Client: The target is a response regulator receiver domain-containing protein from Hymenobacter: MLKERHKIFVVDDDPFCLKLMENALRINGFEDVHSFESGATCLNALIEEPDIIFLDQVMDSVSGTDTLKAIKRFNPDIYVVFVSGQQQVEVAVESLKYGAFDYIVKDEQLTSKIGAVLAKILVVRTMLARQKPPRSSRLLSFFNLLSFTFTFLGGLSLFSH

The starting antibody Fv is: VH: EVQLLESGGGLVQPGGSLRLSCAASGFTFRGYQMNWVRQAPGKGLEWVSSIYGDDDDTYYADSLKGRFTISRDNSKNTLYLQMNSLRAEDTAVYYCARGERASLDIWGQGTLVTVSS VL: QSVLTQPPSASGTPGQRVTISCTGTSSNTGGLNFLSWYQQLPGTAPKLLIYGINKRHSGVPNRFSGSKSGTSASLAISGLRSEDFADYYCGTYDLTTWRRVFGGGTRLEIK

Folding the sequences together gives this model.
């Protein structure tokens, strides 16, 4: 999967933190990034089906934990990464119980920490794709393509047992 | 392939109890919100209850006043609705439905509950 | 306390376009953003047509479409066919209260 094909949401009620996150994601090669200043606005945009959400733990209206719960209930396949200040680490670690994939502390290492978490997510997604059989439509499309190729190219076998 | 099959409906007297079942197949049952929706004869759809698979949280329409209990057995891919203190107004077809992306994307065929003396 | 209001009936002629409205109250977070449309043919279970206001469920013909304006959503059926005679329900889901509500339903009659 190509990095630029992932849709990423960033949620933080501090506009400065949103810019930091946007820049860090761009440096890591992610360009489809959408920023939200509240949990409520993020939840209203979930129909756009993001792949990854970076979520600030402490927000004034809908808490990060409540926002996480709503995200996972909407689609459990969305990867949620908490982003916390140094003094909220214990709360961020507690949130892993509620289905967060990981957490990041906002410090001078932010860009490299974002890169490391994204790499973990990509490895996990690759591993899950290998363990699941293709969906029926994808299998049918793949089989139809091979049938066309076989007929057109004189029957070259592309599979080994 | 994805299927929901309700059972356990029937005729019951007011004040009685009934347990509905919904057998699920063709998908990873534990990963989905499951719902009960009812439809009284000649009337519209009314959401009854929902349950989440990963934390088993349950939610109910306010009109039920604690008379119904939703539950699930993920090892048997089965959803349940325990209905107690049944009233004539509970007479309806009860549908099992799967929740996805805030919608109900798969429905069973329904089971009829009739509450009559 | 969300309430969804639909006209009790609608009618149209084959080949034409019909629109069914669903109007919400302004009582919850998110408004109509997660509104779905369901078709119920006589004697059958409902089936999902539209989710997320305007996204067609798999296998639904493109003559079915959804839209929203303010607190009102619409289901449009173009090229109306006799098999479209059915009841149509809108429904919402609130991501903060975890509750679902349906509109009262609209019976579409083909004339």
């Amino acid at each position: 999967m190509l990095k630029e094909r992932h849709k990423i949401f960033v949620v933080d009620d501090d506009p400065f933190c949103l810019k930091l996150m946007e820049n860090a994601l761009r440096i890591n090669g992610f360009e489809d990034v959408h920023s939200f200043e509240s949990g409520a606005t993020c939840l209203n945009a979930l129909i756009e089906e993001p792949d990854i959400i970076f979520l600030d733990q402490v927000m004034d209206s809908v808490s990060g934990t409540d926002t996480l719960k709503a995200i996972k209930r909407f689609n459990p396949d969305i990867y949620v990464v908490f982003v916390s200040g140094q003094q909220q680490v214990e709360v961020a670690v507690e949130s892993l119980k509620y289905g967060a994939f990981d957490y990041i502390v906002k410090d001078e290492q932010l860009t490299s920490k974002i890169g490391a978490v994204l790499a973990k997510i990509l490895v996990v997604r690759t591993m899950l794709a290998r363990q699941k059989p293709p969906r029926s439509s994808r299998l049918l499309s793949f089989f139809n393509l091979l049938s066309f190729t076989f007929t057109f190219l004189g029957g070259l076998s592309l599979f080994s047992h | 392939e994805v299927q929901l099959l309700e059972s356990g409906g029937g005729l019951v007297q007011p004040g009685g109890s009934l347990r509905l079942s919904c057998a699920a197949s063709g998908f990873t049952f534990r990963g989905y919100q499951m719902n009960w929706v009812r439809q009284a004869p000649g009337k519209g759809l009314e959401w009854v209850s929902s349950i989440y698979g990963d934390d088993d949280d349950t939610y109910y329409a306010d009109s039920l006043k604690g008379r119904f209990t939703i539950s699930r057995d993920n090892s048997k891919n089965t959803l349940y609705l325990q209905m107690n203190s049944l009233r004539a107004e509970d007479t309806a077809v009860y549908y099992c439905a799967r929740g996805e992306r805030a919608s109900l994307d798969i429905w069973g065929q329904g089971t009829l509950v009739t509450v009559s003396s | 306390q969300s309430v969804l209001t639909q006209p009790p009936s609608a009618s149209g002629t084959p080949g034409q376009r019909v629109t069914i409205s669903c109007t919400g109250t302004s009582s919850n977070t998110g408004g109509l953003n997660f509104l779905s449309w369901y078709q119920q043919l006589p004697g059958t279970a409902p089936k999902l047509l539209i989710y997320g206001i305007n996204k067609r469920h798999s296998g639904v013909p493109n003559r079915f479409s959804g839209s929203k304006s303010g607190t009102s959503a619409s289901l449009a059926i173009s090229g109306l066919r006799s098999e479209d005679f059915a009841d149509y329900y809108c429904g919402t889901y609130d991501l903060t209260t975890w509750r679902r509500v349906f509109g009262g339903g609209t019976r579409l009659e083909i004339k």

How does it sit?

Consultant: Every structure and outcome here reflects a computational prediction, not a lab result. Numbering is sequential along each chain; binder residues carry VH or VL, and unprefixed ones are the target's.

Target Arg73 pairs with VH Asp55 and VH Asp57 and lies against VH Tyr52, VH Tyr59 and VL Trp98. VH Arg101, VH Ala102 and VL Phe34 surround target Phe74, and VL also covers the helix bearing Leu43 and Ile47.

Client: If we swap in VL G31N+F34H+K55R, does the binder hold on any differently?

Consultant: Not really; the prediction is about the same, so the starting design stays. VL His34 and VL Arg55 add hydrogen bonds to the backbones of Leu43 and Ile47 respectively, VL Arg55 pairs with Glu49, and VL Asn31 grazes Asn44. Some lost packing, including VL Trp98 against Ala70, may offset these gains.

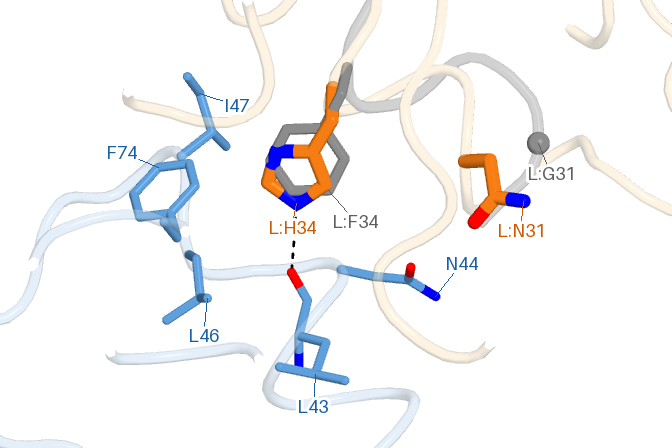
VL F34H+G31N beside target Leu43, Asn44 and Phe74, with old side chains gray, new ones orange and target residues blue. These views use one predicted model apiece and draw its polar contacts as dashes; the description keeps to bonds found in a majority of the models.

Client: Suppose someone swaps in VH G31Q + VL G52N. Is that an upgrade for binding?

Consultant: No, a large predicted downgrade, with no reliable placement. VH Gly31 has no stable contact and VL Gly52 only skims Ile47, so lost contacts don't explain it. Perhaps one site needs glycine's smallness or flexibility.

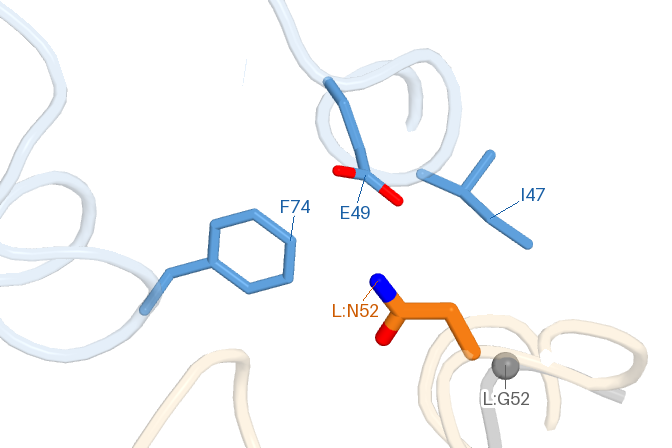
VL G52N near target Ile47, Glu49 and Phe74.

Client: Rate VH R101K + VL W98S as positive, negative or null for affinity.

Consultant: Positive, as predicted affinity goes, making this the best design so far. VH Lys101 keeps arginine's salt bridge to Glu49 and adds a backbone hydrogen bond with Phe74. VL Ser98 gives up tryptophan's packing around Arg73, while VH Asp54 gains a hydrogen bond to Ser137. Either mutation could be responsible.

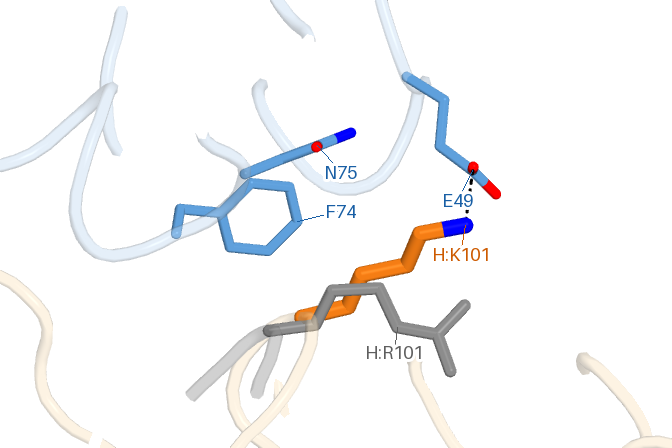
VH R101K with target Glu49, Phe74 and Asn75.

Client: Building on that, does VH A102V + VL L95R change the hold?

Consultant: Yes, it is predicted to loosen. VH Val102 still meets Phe74, but VL Arg95 loses leucine's contact with that ring, and the binder shifts. A charge may suit this greasy patch poorly, or valine may crowd it.

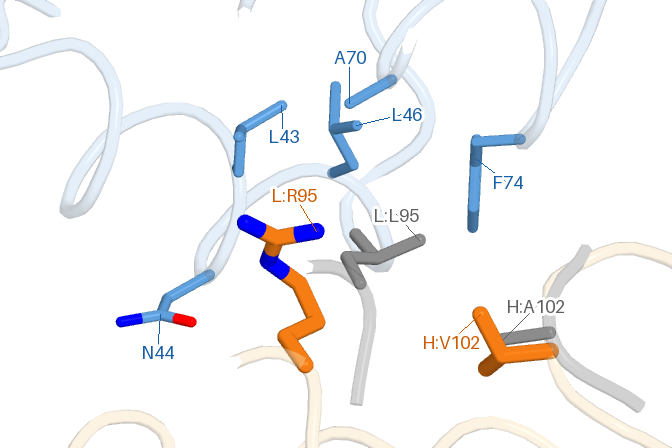
VL L95R + VH A102V near target Leu43, Ala70 and Phe74.

Client: Would VH Y52T+A102G be an upgrade?

Consultant: No, a modelled downgrade. VH Thr52 still lies against Arg73, but VH Gly102, lacking alanine's methyl, hardly reaches Phe74. The binder moves, and VH Asp57 loses its salt bridge to Lys69. The smaller side chains may brace it less well.

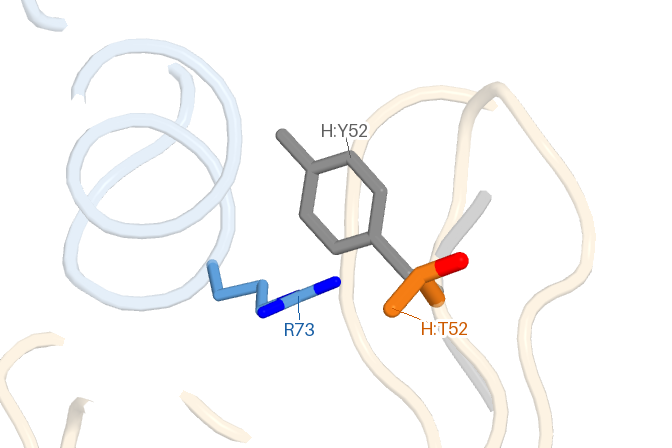
VH Y52T at target Arg73, with the old binder overlaid on the new pose.

Client: How do you rate VH D54Q + VL N33V+K55W?

Consultant: Strongly negative for predicted affinity. The hydrogen bonds from VH Asp54 to Ser137 and from VL Asn33 to the Asn44 backbone disappear as the binder shifts. VL Trp55 rests on Ile47 just as lysine does, apparently without compensating.

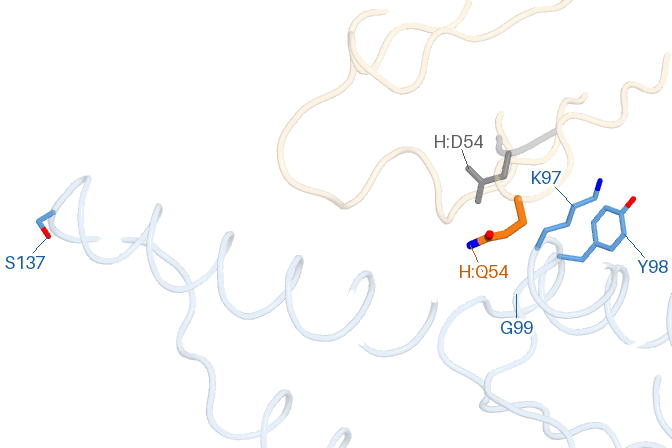
VH D54Q with target Lys97, Tyr98 and Ser137.

Client: With VH Y52H+K101L + VL F34T, does it hold differently?

Consultant: Yes, the computed hold is far weaker. VH His52 stays against Arg73, but uncharged VH Leu101 cannot pair with Glu49. VL Thr34 loses phenylalanine's contacts across Asn44, Leu46, Ile47 and Phe74, probably being too short.

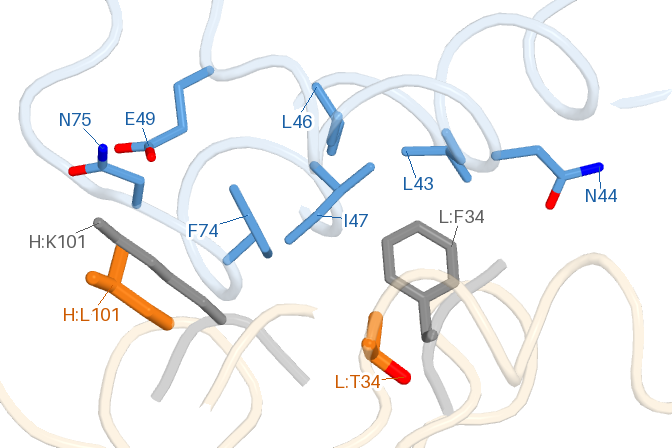
VH K101L + VL F34T near target Ile47, Glu49 and Phe74.

Client: Suppose we take VH A102D + VL T29I+F34Y. An upgrade?

Consultant: No, a steep predicted downgrade, leaving no dependable pose to inspect. VH Asp102 would put a charge where alanine meets Phe74, and the hydroxyl of VL Tyr34 might crowd the same patch. VL Thr29 has no regular contact to lose.

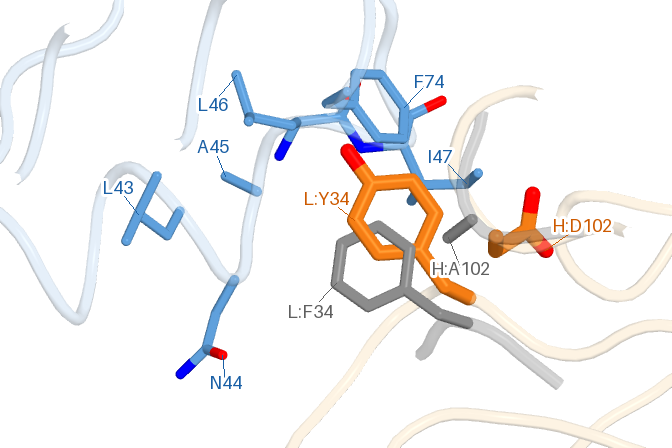
VL F34Y + VH A102D overlaid on the earlier pose, near target Leu43, Ile47 and Phe74.

Client: Positive, negative or null for VH K101L+A102M + VL F34V?

Consultant: Strongly negative in the prediction, with the binder's placement uncertain. All these positions border Phe74. Plausibly, removing the charge facing Glu49, enlarging alanine and dropping an aromatic ring spoils that fit.

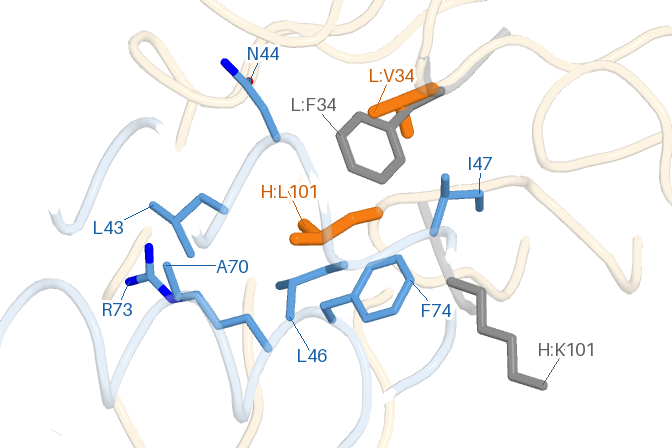
VH K101L + VL F34V overlaid on the earlier pose, near target Ile47, Arg73 and Phe74.

Client: Does swapping in VH D54I+Y59Q + VL G52D alter the grip?

Consultant: Yes, the modelled grip weakens. VL Asp52 meets Ile47 more fully than glycine, but VH Ile54 loses the hydrogen bond to Ser137, and VH Gln59 loses tyrosine's bond and packing with Arg73. Those losses seem to outweigh the gain.

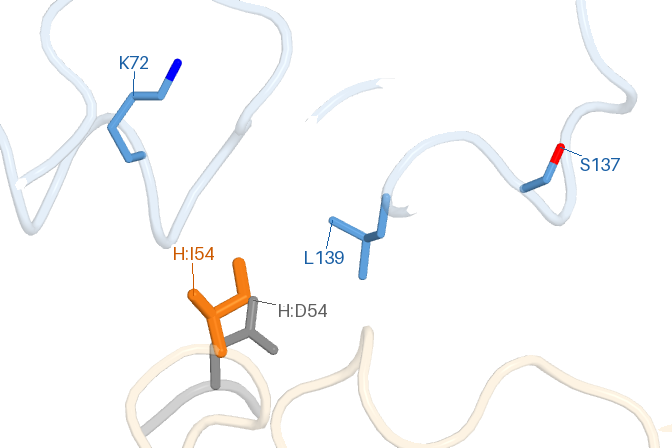
VH D54I with target Lys72, Ser137 and Leu139.

Client: Is VH D57Q+K101Y + VL T29Y an upgrade?

Consultant: No, a major downgrade is expected, and no trustworthy pose emerges. VH Asp57 pairs with Lys69 and Arg73, and VH Lys101 with Glu49. Their neutral replacements cannot form those salt bridges, a likely reason for the drop. VL Thr29 has no lasting contact, though tyrosine's bulk there could also matter.

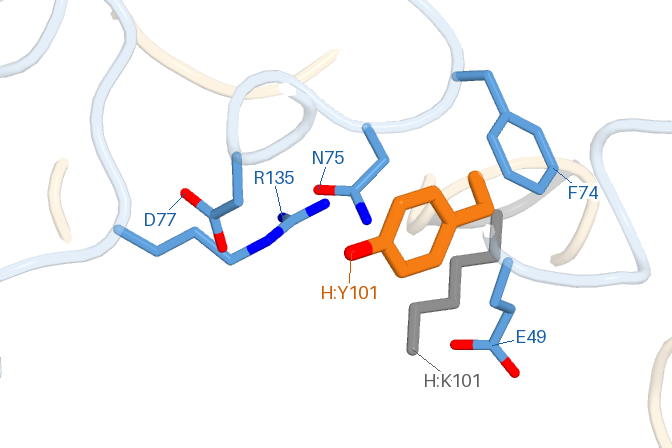
VH K101Y overlaid on the earlier pose, near target Glu49, Phe74 and Asn75.

Client: How does VH Y52W+D55S+K101N rate for affinity?

Consultant: Negative, according to the prediction. VH Trp52 keeps contact with Arg73, and VH Ser55 gains a hydrogen bond to it that aspartate lacks. However, the short, neutral VH Asn101 loses Glu49 and only brushes Phe74, a plausible cause.

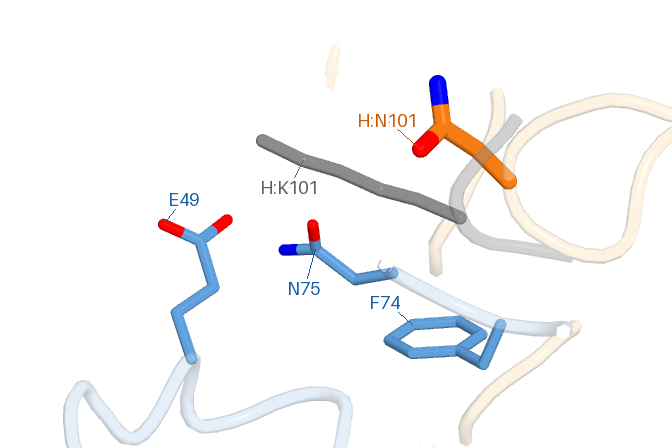
VH K101N with target Glu49, Phe74 and Asn75.

Client: If we swap in VL N28S+F34L+G52R, does the hold change?

Consultant: Yes, it is predicted to slacken. VL Leu34 keeps Phe74 but gives up the ring's contacts with Asn44, Leu46 and Ile47. VL Arg52, far longer than glycine, reaches Phe74 and pairs with Glu49, while VH Lys101 loses that partner as the binder moves. One salt bridge may simply displace another. VL position 28 stays out of regular contact.

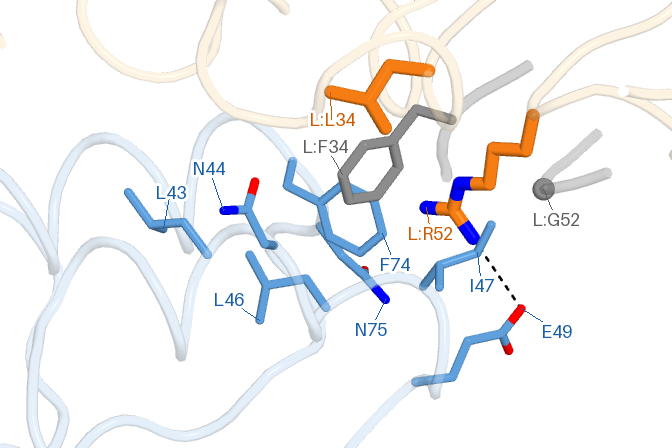
VL F34L+G52R near target Ile47, Glu49 and Phe74.

Client: Suppose someone swaps in VH D56S + VL F34H+T96L. Would that be an upgrade?

Consultant: Yes, a predicted upgrade, and it becomes the best design so far. Where threonine only skims Leu43, VL Leu96 nestles against both Leu43 and Val62, a good hydrophobic match. VL His34 keeps Ile47 and Phe74, trading its other packing for a hydrogen bond to the Leu43 backbone. VH position 56 has no consistent contact either way. The leucine is a tempting explanation, since VL F34H also appears in the neutral first trial, but nothing isolates it.

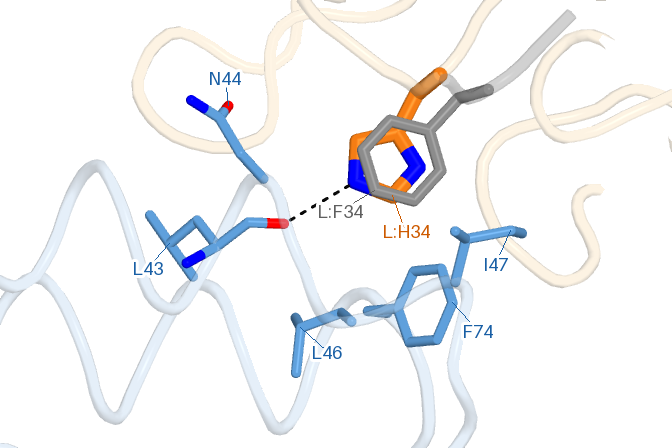
VL F34H with target Leu43, Ile47 and Phe74.

Client: On that background, rate VH Y52R + VL L32Y+K55E.

Consultant: Strongly negative for computed affinity. VH Arg52 leaves Arg73, perhaps through repulsion between like charges, and the shifted binder loses the salt bridge from VH Asp57 to Arg73. VL Glu55 still rests on Ile47, but brings a negative charge near Glu48 and Glu49, which may also repel. VL position 32 remains uninvolved.

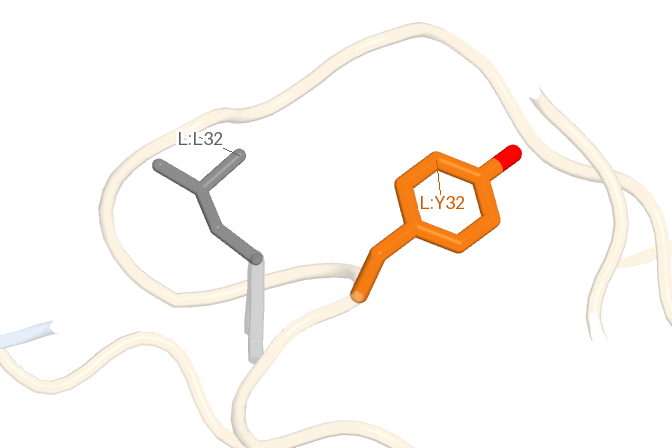
VL L32Y, with the old binder overlaid on the new pose and no target residue near enough to draw.

Client: Does VL G31N+K55R+S98P hold on any differently?

Consultant: Yes, it is predicted to hold on better and is now the best design so far. VL Arg55 keeps lysine's contact with Ile47, adding a hydrogen bond to that residue's backbone and a salt bridge to Glu48. VL Pro98 presses against Arg73, which serine scarcely reaches, and VL Asn31 grazes Asn44. VL Leu95 gains contacts with Ala70 and Arg73, although VH Asp57 loses its Arg73 pairing. VL G31N+K55R also appears in the neutral first trial, so the benefit may depend on the proline or on the changed background.

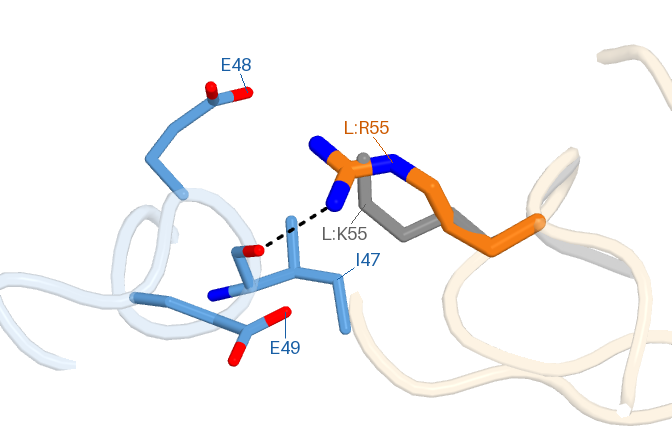
VL K55R with target Ile47, Glu48 and Glu49.

Client: Would adding VH G31D + VL R100L be an upgrade?

Consultant: No, a modelled downgrade. In the best design so far, the backbone of VH Gly31 hydrogen-bonds to Arg135. VH Asp31 lies against Pro76 instead, and VH Tyr32 and VH Glu100 lose Arg135 too. Letting go of that target loop probably matters, although VL position 100, without a stable contact in either form, could act indirectly.

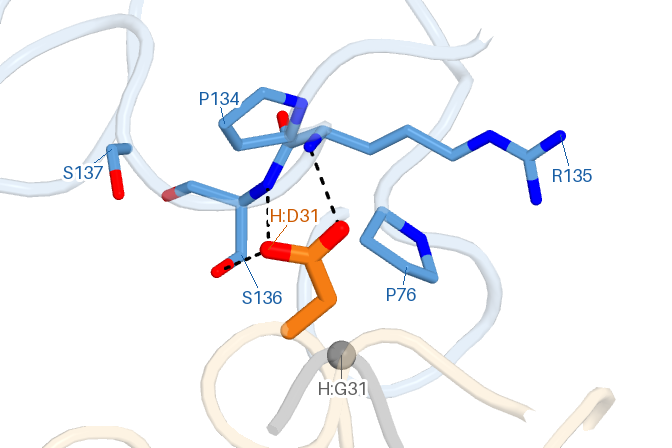
VH G31D near target Pro76, Pro134 and Arg135.

Client: Which design comes out best overall?

Consultant: The one carrying VH D56S+R101K and VL G31N+F34H+K55R+T96L+W98P relative to the start. It is predicted to bind far better than the starting design, and its interface is modelled with confidence.

Its sequence is: VH: EVQLLESGGGLVQPGGSLRLSCAASGFTFRGYQMNWVRQAPGKGLEWVSSIYGDDSDTYYADSLKGRFTISRDNSKNTLYLQMNSLRAEDTAVYYCARGEKASLDIWGQGTLVTVSS VL: QSVLTQPPSASGTPGQRVTISCTGTSSNTGNLNHLSWYQQLPGTAPKLLIYGINRRHSGVPNRFSGSKSGTSASLAISGLRSEDFADYYCGTYDLLTPRRVFGGGTRLEIK

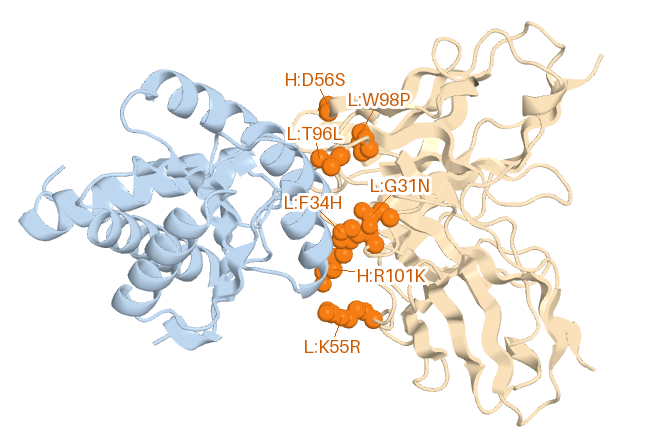
The whole final complex, with the target pale blue, the binder pale orange and the side chains that differ from the start as orange spheres.

Client: So what does this target want from a binder?

Consultant: The predictions favor a snug fit around Phe74: small, nonpolar VH Ala102, hydrophobic VL Leu95, and a ring at VL position 34, where histidine can also bond to the Leu43 backbone. VL Leu96 extends the hydrophobic cover to Leu43 and Val62, while VH Tyr52, VH Tyr59 and VL Pro98 hold Arg73.

Around that core, they favor complementary charges. Long, positive VH Lys101 and VL Arg55 meet Glu49 and Glu48 respectively. Acidic VH Asp54 engages Ser137 and Arg138, and VH Glu100 pairs with Arg135, supported by VH Gly31 and VH Tyr32.

They disfavor designs with a neutral residue at VH position 101, an altered VH Ala102, an aliphatic residue at VL position 34, replacements for VH Gly31 or VL Gly52, or charges matching their target neighbours. Because every trial combines mutations, each single-position preference remains an inference.